# Redesigning a minibinder against a bacterial SDR oxidoreductase

The target was a bacterial NAD(P)-dependent oxidoreductase of the SDR family.

Target sequence: MERFRDRVAVVTGAASGIGLALAERFAAEGMKVVMADIETAALDTAAAAVQAKASTVLAVRVDVSRAEDVERLARETYAAFGAAHLVCNNAGVAVIGAVHEHSLADWQWVMGVNLWGVIHGVRAFVPRMLAGGDEGHIVNTASMAGLTTAPFMSVYDVTKHGVVALSESMYKEFEATGAPIGVSVVCPGLIDTRIMRSSRNRPPELAEEGKPGPMAQAFGQGLADRLARGYAPSEVAEQVLRGIREKRFYVVPAQPEVRQWATVRAQDIIELRNPTSRR

Starting binder: GDDDDDDDDENEEIREFMMKQLKQMIKILKLAKKKSKDEEDKKLLKLLIEEAEELYEKLKDYDGDDGDFDDLIDEYDDLFEDIFFAIYLFFMFN

Co-folded model of the target and the binder:
Amino acid sequence: MERFRDRVAVVTGAASGIGLALAERFAAEGMKVVMADIETAALDTAAAAVQAKASTVLAVRVDVSRAEDVERLARETYAAFGAAHLVCNNAGVAVIGAVHEHSLADWQWVMGVNLWGVIHGVRAFVPRMLAGGDEGHIVNTASMAGLTTAPFMSVYDVTKHGVVALSESMYKEFEATGAPIGVSVVCPGLIDTRIMRSSRNRPPELAEEGKPGPMAQAFGQGLADRLARGYAPSEVAEQVLRGIREKRFYVVPAQPEVRQWATVRAQDIIELRNPTSRR
Amino acid sequence: GDDDDDDDDENEEIREFMMKQLKQMIKILKLAKKKSKDEEDKKLLKLLIEEAEELYEKLKDYDGDDGDFDDLIDEYDDLFEDIFFAIYLFFMFN
């Protein structure tokens, strides 16, 4: 997709993080933007900010784990704008715990949002996009956790691997059928965190007594530099836009650790090695 | 749901979820600290454990009748991001 002006973008999880950055970036291209999120107050604030950039914005409260909510999102999108050209299935949540200590509710919640939310987006939008016949693009937000695994992340890892697998299958199917719909899967690595934001954003006057917290000091400058070079949501959004223009399937921000761990996992499989946990 | 009784029930479910997650995070951070061979990593892990334990006690002592529960949720979300990141760093990157 080379031309974005006056085309319609739909973004789930749009009230914050990568989703908000995507909505802002598409608005900056002159797109009409549908912003969907479960958090109504945060969504209204985010939508107002995006509208202030002379953009057409529709805000829709959606729980992506509910098929009927995502179907309604599609109906409202088409009622308002007559099309959906970009669909970003971006909503996501995480839990931490030992594999045997995650509750069934943990599994149902994270599966519902991270995997079923993408499935519902595909089921609701792809039939409509195909019927419209316009050039389109599906963007699914996975993670580095879709290309490798970590201990205590099993629920998250399973859902993000599911998103990668679904996206690859969709890409191959649309190519085989000649559907005018591109597919990208976004696999971001480590992103800006509270630890690094706190250290970088403190006023100098307060920083003399309230220097970067003990955590940043304990990690030393080298680690702080690597974490400071972790991508802001706006950098992820820029790489996604570039990937859509280039028709690139794997959108992996310029974070060398993501590619390194994907390579390690592939070699473990090929060589029948036990999964590598450390470099 | 409605702004009345549904909010109190929802807040209690969120409180219980956050407390269970904090217990899991504390257990995992203690394992990481025990396994660590790096004194700077141990210092960070100790600080995260202390923050998680403090927030757990705030949630445990929450009486349900003041307006600061949203502040506790914000504190939890920020801490969760830091702990998620620390677990990845420790177990995947050395």
């Amino acid at each position: 997709m080379e031309r974005f002006r006056d085309r319609v973008a739909v973004v789930t999880g749009a009230a914050s993080g990568i989703g908000l950055a995507l909505a802002e970036r598409f608005a900056a291209e002159g797109m009409k933007v549908v912003m969907a999120d479960i958090e109504t107050a945060a969504l209204d604030t985010a939508a107002a900010a995006v509208q202030a950039k002379a953009s057409t914005v529709l805000a829709v409260r959606v729980d992506v784990s509910r098929a009927e909510d995502v179907e309604r999102l599609a109906r409202e999108t088409y009622a308002a704008f007559g099309a959906a050209h970009l669909v970003c299935n971006n909503a996501g949540v995480a839990v931490i715990g030992a594999v045997h200590e995650h509750s069934l509710a943990d599994w149902q919640w994270v599966m519902g949002v991270n995997l079923w939310g993408v499935i519902h987006g595909v089921r609701a939008f792809v039939p409509r996009m195909l019927a419209g016949g316009d050039e389109g693009h599906i963007v699914n937000t996975a993670s580095m956790a879709g290309l490798t695994t970590a201990p205590f992340m099993s629920v998250y890892d399973v859902t993000k691997h599911g998103v990668v697998a679904l996206s690859e299958s969709m890409y191959k199917e649309f190519e085989a059928t000649g559907a005018p719909i591109g597919v990208s899967v976004v696999c971001p690595g480590l992103i800006d965190t509270r630890i690094m934001r706190s250290s970088r954003n403190r006023p100098p006057e307060l920083a003399e007594e309230g220097k970067p917290g003990p955590m940043a000091q304990a990690f030393g400058q080298g680690l702080a530099d690597r974490l400071a070079r972790g991508y802001a949501p706006s950098e992820v959004a820029e790489q996604v836009l570039r990937g859509i223009r280039e028709k690139r399937f794997y959108v992996v921000p310029a974070q060398p650790e993501v590619r390194q761990w994907a390579t390690v996992r592939a070699q473990d499989i090929i060589e029948l090695r036990n999964p590598t946990s450390r470099r | 749901g409605d702004d009345d009784d549904d909010d109190d029930d929802e807040n209690e479910e969120i409180r219980e979820f956050m407390m269970k997650q904090l217990k899991q995070m504390i257990k995992i951070l203690k394992l990481a600290k025990k396994k660590s061979k790096d004194e700077e990593d141990k210092k960070l892990l100790k600080l995260l454990i202390e923050e998680a334990e403090e927030l757990y006690e705030k949630l445990k002592d929450y009486d349900g009748d003041d307006g600061d529960f949203d502040d506790l949720i914000d504190e939890y979300d920020d801490l969760f991001e830091d702990i998620f990141f620390a677990i990845y760093l420790f177990f995947m990157f050395n």

All structures were modeled rather than measured, so every effect on binding described here is a prediction.

## Trial 1: L47F/E81D/Y88K

L47F/E81D/Y88K gave a poorer predicted binder than the starting design, which remained the incumbent. On binder helix 3, Tyr88 had packed against target Met144, Ala150 and Met153. Lys88 kept Met153, reached Leu190 and hydrogen-bonded to the Gly189 backbone. Asp81 lost the salt bridge to target Arg197, while Phe47, on helix 2, moved from target Met215 to Pro214. Replacing a ring with a charge among nonpolar neighbors may have been costly, though no substitution was tested alone.

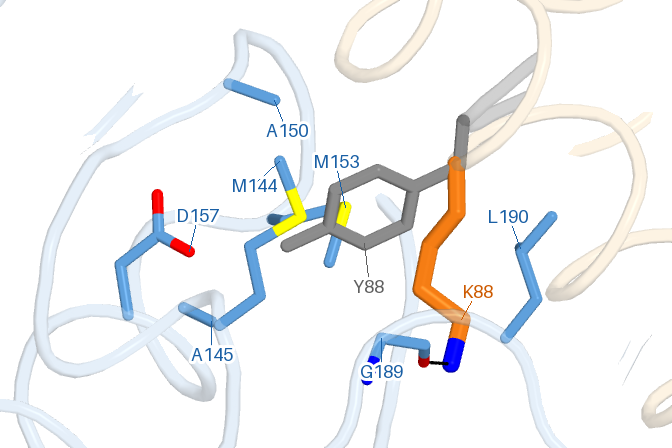
Y88K beside target Met144, Ala150, Met153 and Gly189, with the old side chain gray, the new one orange and target residues blue. These views use one predicted model apiece and draw its polar contacts as dashes; the description keeps to bonds found in a majority of the models.

## Trial 2: D78E/E81Q/F91L

With D78E/E81Q/F91L, predicted binding was about unchanged, and the incumbent stayed. The pose shifted. On helix 3, Glu78 left target Arg194, and Gln81 traded the Arg197 salt bridge for a hydrogen bond to target Thr193 and packing on Arg194. The smaller Leu91 held target Phe152 but lost Pro151. The Arg197 bridge thus appeared dispensable.

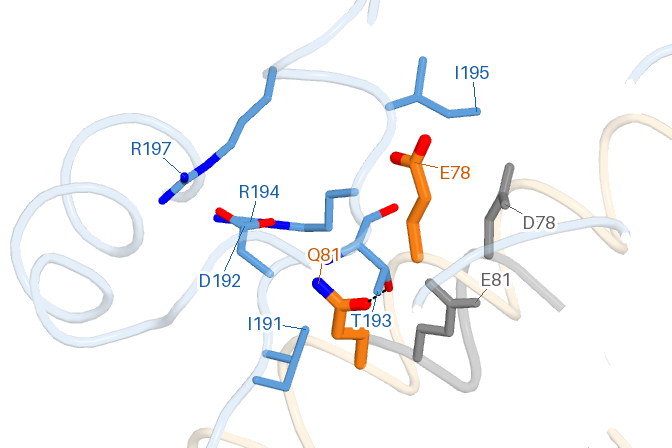
E81Q and D78E near target Thr193, Arg194 and Arg197.

## Trial 3: I87V

I87V was an equivalent predicted binder and was not kept. Like isoleucine, valine packed against target Ile96 and Met153 from helix 3, suggesting that a smaller branched side chain sufficed.

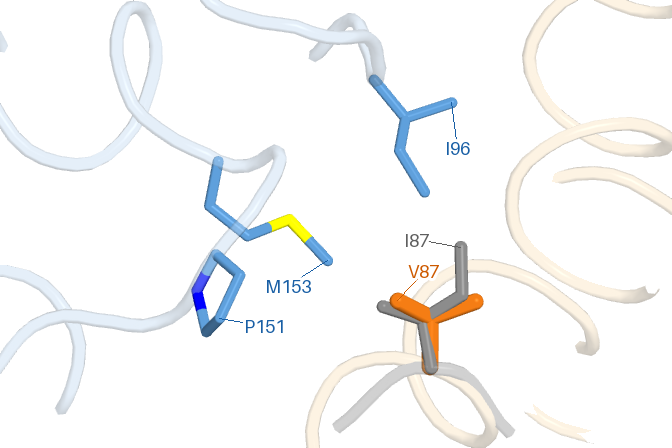
I87V with target Ile96, Pro151 and Met153.

## Trial 4: L44V

L44V made no appreciable difference to predicted binding, so the incumbent stood. On helix 2, Leu44 had touched target Met215 and Phe219. The shorter valine reached only Phe219, at little apparent cost.

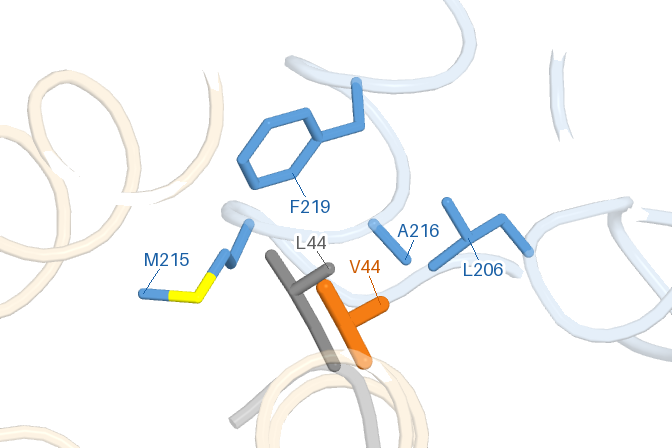
L44V beside target Met215 and Phe219.

## Trial 5: F17D

F17D left predicted binding much as it was and was set aside. Phe17, on helix 1, had rested on target Val95, whereas aspartate found no lasting partner. That hydrophobic contact probably contributed little.

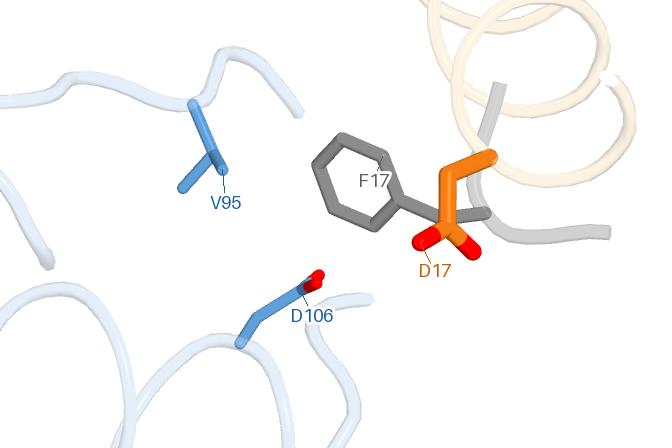
F17D near target Val95 and Asp106.

## Trial 6: F84L

F84L yielded a comparable predicted binder, leaving the incumbent in place. Phe84, on helix 3, had spanned target Ala94, Ile96, Met153 and Tyr156. Leucine retained Ile96 and Met153, so the site seemed not to require an aromatic ring.

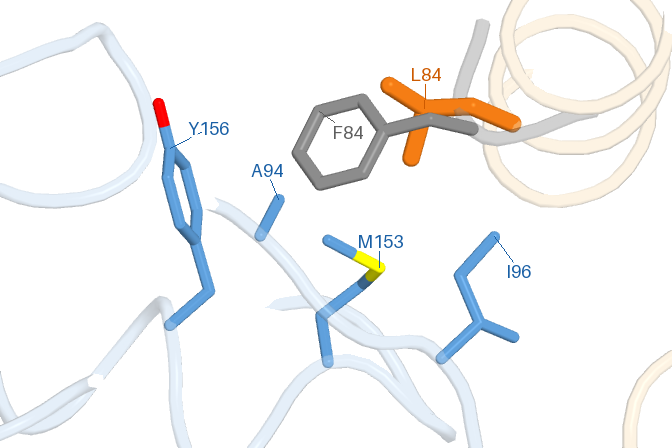
F84L among target Ala94, Ile96, Met153 and Tyr156.

## Trial 7: I28F/L44I/L47E

I28F/L44I/L47E was neither a better nor a poorer predicted binder, and was not adopted. On helix 1, the larger Phe28 added target Ile96 and Ala98 to its existing Gly97 and Phe152 contacts. Ile44 moved from target Met215 and Phe219 to Leu223 and Ala224, and Glu47 let go of Met215. Gains and losses may have canceled.

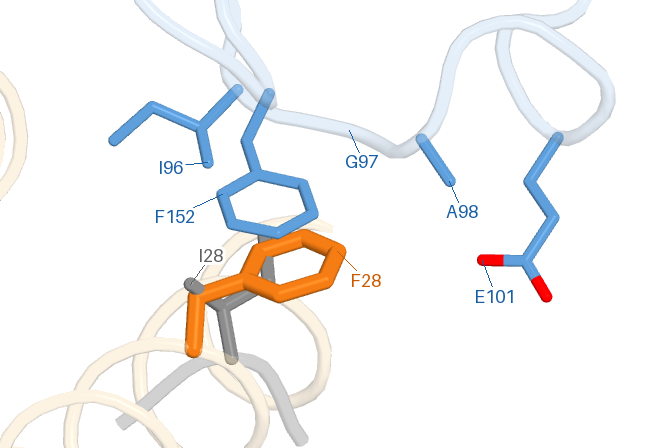
I28F with target Ile96, Gly97, Ala98 and Phe152.

## Trial 8: K43R/L48S/D78R

K43R/L48S/D78R produced a poorer predicted binder and was discarded. On helix 2, Arg43 lost a glancing contact with target Ala218, while Ser48 still touched target Met215. Arg78 moved from target Arg194 to Arg197, and binder Glu51 and Asp82 both lost their salt bridges to Arg194. A positive charge beside these arginines was a plausible liability, although the other substitutions could have contributed.

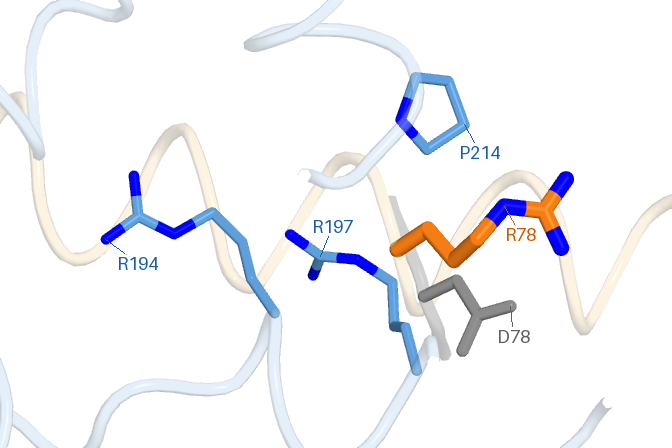
D78R near target Arg194 and Arg197.

## Trial 9: M92N

M92N gave a better predicted binder and became the incumbent. At the end of helix 3, Met92 had packed on target Thr149, Ala150 and Trp261. Asparagine hydrogen-bonded to the Thr149 backbone and stayed against Trp261, to which its own backbone also hydrogen-bonded. Nearby, binder Tyr88 gained a hydrogen bond to the backbone of target Thr148. A short amide probably suited this loop because it could satisfy backbone groups that methionine could only cover.

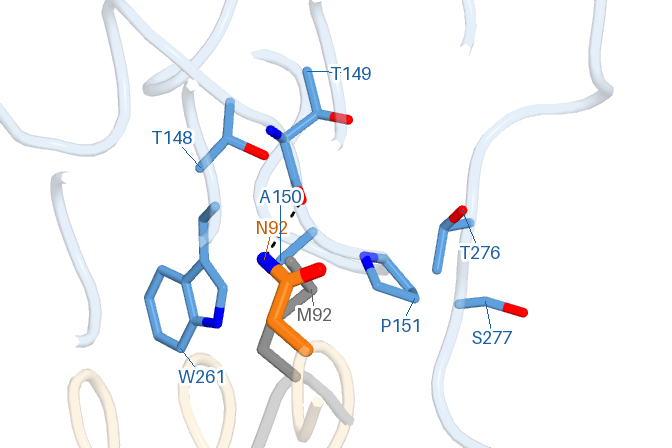
M92N beside target Thr148, Thr149, Ala150 and Trp261.

## Trial 10: F90Y

Adding F90Y made a poorer predicted binder, so M92N alone went forward. Phe90, on helix 3, had packed on target Leu223 and Arg278, with its backbone hydrogen-bonded to Arg278. Tyrosine held no persistent contact, the pose shifted, and binder Tyr88 and Leu89 came off target Trp261. The added hydroxyl may have been hard to accommodate.

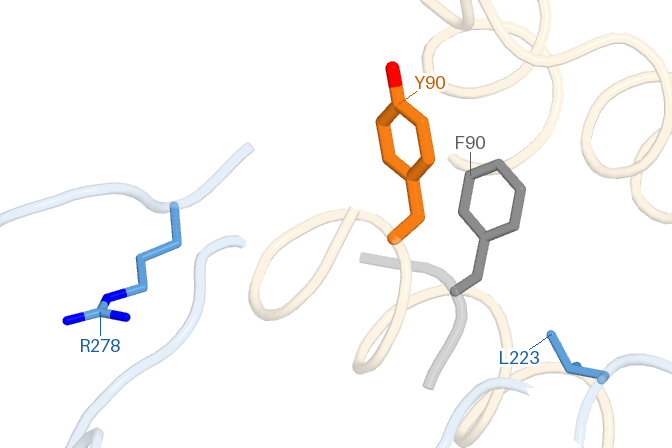
F90Y with target Leu223 and Arg278.

## Trial 11: L79R

As a predicted binder, L79R was level with the incumbent, and it was dropped. Leu79, on helix 3, had only brushed target Arg194, and arginine settled on no partner. Although the pose shifted, the charge seemed tolerable, perhaps because it lay at the margin of the interface.

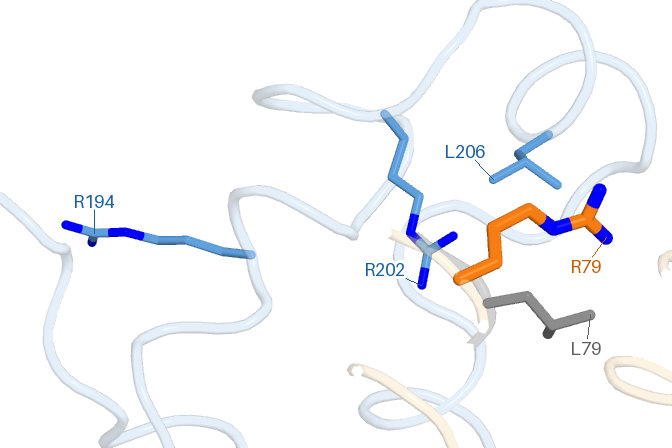
L79R near target Arg194, Arg202 and Leu206.

## Trial 12: Q24H/L44V/D82A

Q24H/L44V/D82A, built on M92N, was a better predicted binder and took over as incumbent. On helix 1, His24 kept target Gly97 and packed on Glu101 in place of glutamine's hydrogen bond. Val44 added target Ala224 to its Leu223 contact. On helix 3, Asp82 had hydrogen-bonded to target Thr193 and the Arg194 backbone, formed a salt bridge with Arg194 and packed on Ile195. Ala82 merely grazed Thr193, Ile195 and Leu227, while binder Asp78 picked up a salt bridge to Arg194.

Removing a carboxylate beside nonpolar residues may have helped, with Asp78 compensating, but the contacts did not clearly explain the gain. L44V had been neutral in the starting design, and none of the three could be credited individually.

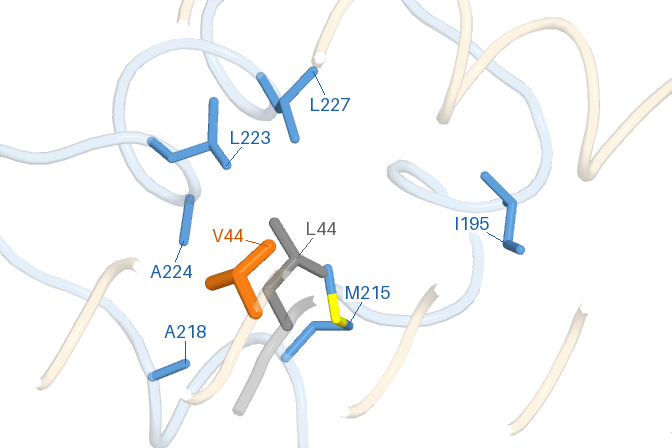
L44V beside target Leu223, Ala224 and Leu227.

## Trial 13: I28A

I28A matched the incumbent in predicted binding and was not retained. Alanine still touched target Phe152, as isoleucine had, and binder His24 gained contact with target Ile96. Bulk at position 28 appeared unnecessary.

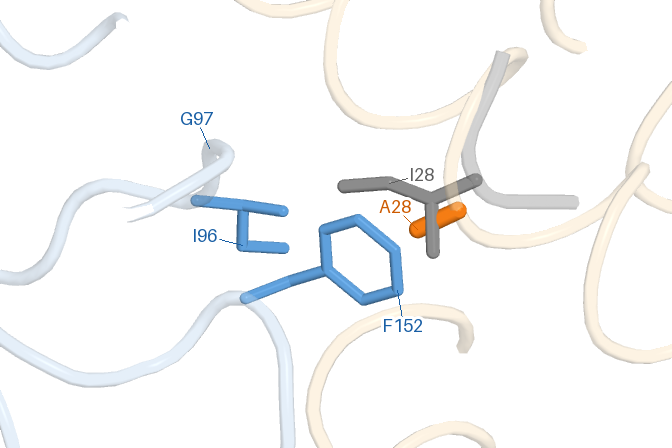
I28A with target Ile96, Gly97 and Phe152.

## Trial 14: L47I

Predicted binding held steady with L47I, and the incumbent was unchanged. Leu47 had by then no regular partner, whereas isoleucine packed on target Pro214 and Met215. Extra hydrophobic contact here brought no evident benefit.

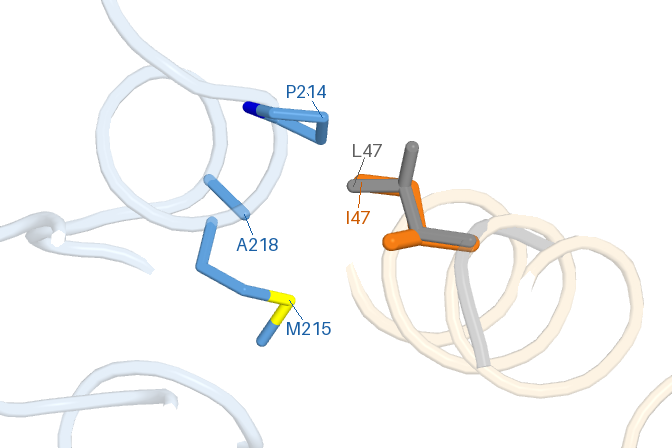
L47I near target Pro214, Met215 and Ala218.

## Trial 15: D78Q

D78Q was a similar predicted binder and was passed over. The neutral glutamine still lay against target Arg194 but gave up aspartate's salt bridge to it and the contact with Ile195. This ion pair, too, seemed optional.

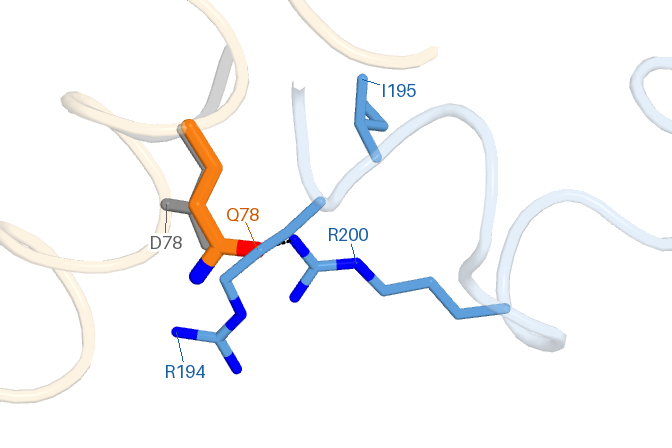
D78Q beside target Arg194, Ile195 and Arg200.

## Trial 16: L45Y/F80K/N92E

L45Y/F80K/N92E was a far poorer predicted binder, and the incumbent remained. Tyr45, on helix 2, lost target Leu223. On helix 3, Lys80 abandoned the patch of target Ala94, Val95 and Ile96 that phenylalanine had covered. Glu92 lost the Thr149 backbone hydrogen bond and Trp261 packing, and only skimmed target Arg279. Charges probably suited neither the nonpolar patch nor the asparagine's site, but the effects could not be separated.

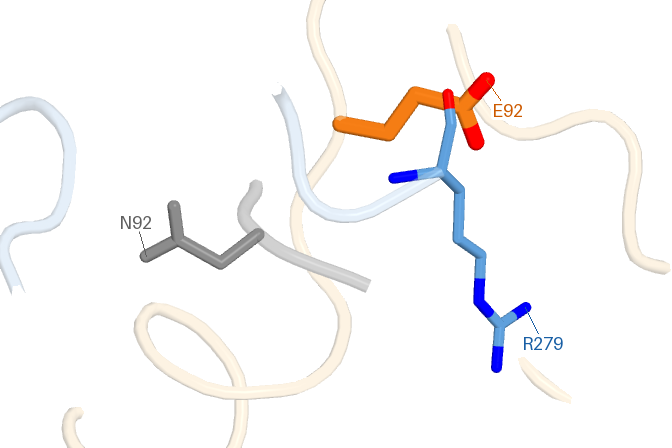
N92E near target Arg279, with the old binder laid onto the new pose.

## What the target wants from a binder

The best design came from trial 12 and carried Q24H/L44V/D82A/M92N. It was a far better predicted binder than the start, with a confidently modeled interface.

Final binder: GDDDDDDDDENEEIREFMMKQLKHMIKILKLAKKKSKDEEDKKVLKLLIEEAEELYEKLKDYDGDDGDFDDLIDEYDDLFEAIFFAIYLFFNFN

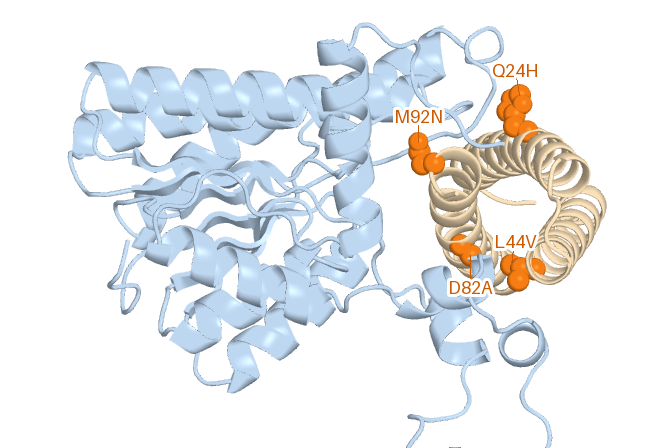
The whole final complex, with the target pale blue, the binder pale orange and side chains that differ from the start as orange spheres.

The predictions favored a largely hydrophobic helix 3 carrying the interface. Binder Phe80, Phe84 and Ile87 covered the target surface formed by Ala94 to Ile96, Met153 and Tyr156, with leucine acceptable at 84 and valine at 87. Binder Phe85 and Leu89, never varied, packed around target Leu190. Binder Tyr88 lay against target Ala150, Met153 and Trp261 and hydrogen-bonded to Asp157, while binder Phe90 and Phe91 met target Arg278 and Phe152, respectively.

The clearest single preferences in the models were for asparagine over methionine at binder position 92, facing the target Thr149 backbone, and for phenylalanine over tyrosine at 90. His24, Val44 and Ala82 were favored as a set. Binder positions 17, 28, 47 and 79 were permissive, and the salt bridges from 78 and 81 appeared expendable.

Beyond Tyr90, the predictions argued against lysine at 80 or 88, glutamate at 92 and arginine at 78, with the caution that each appeared only alongside other substitutions.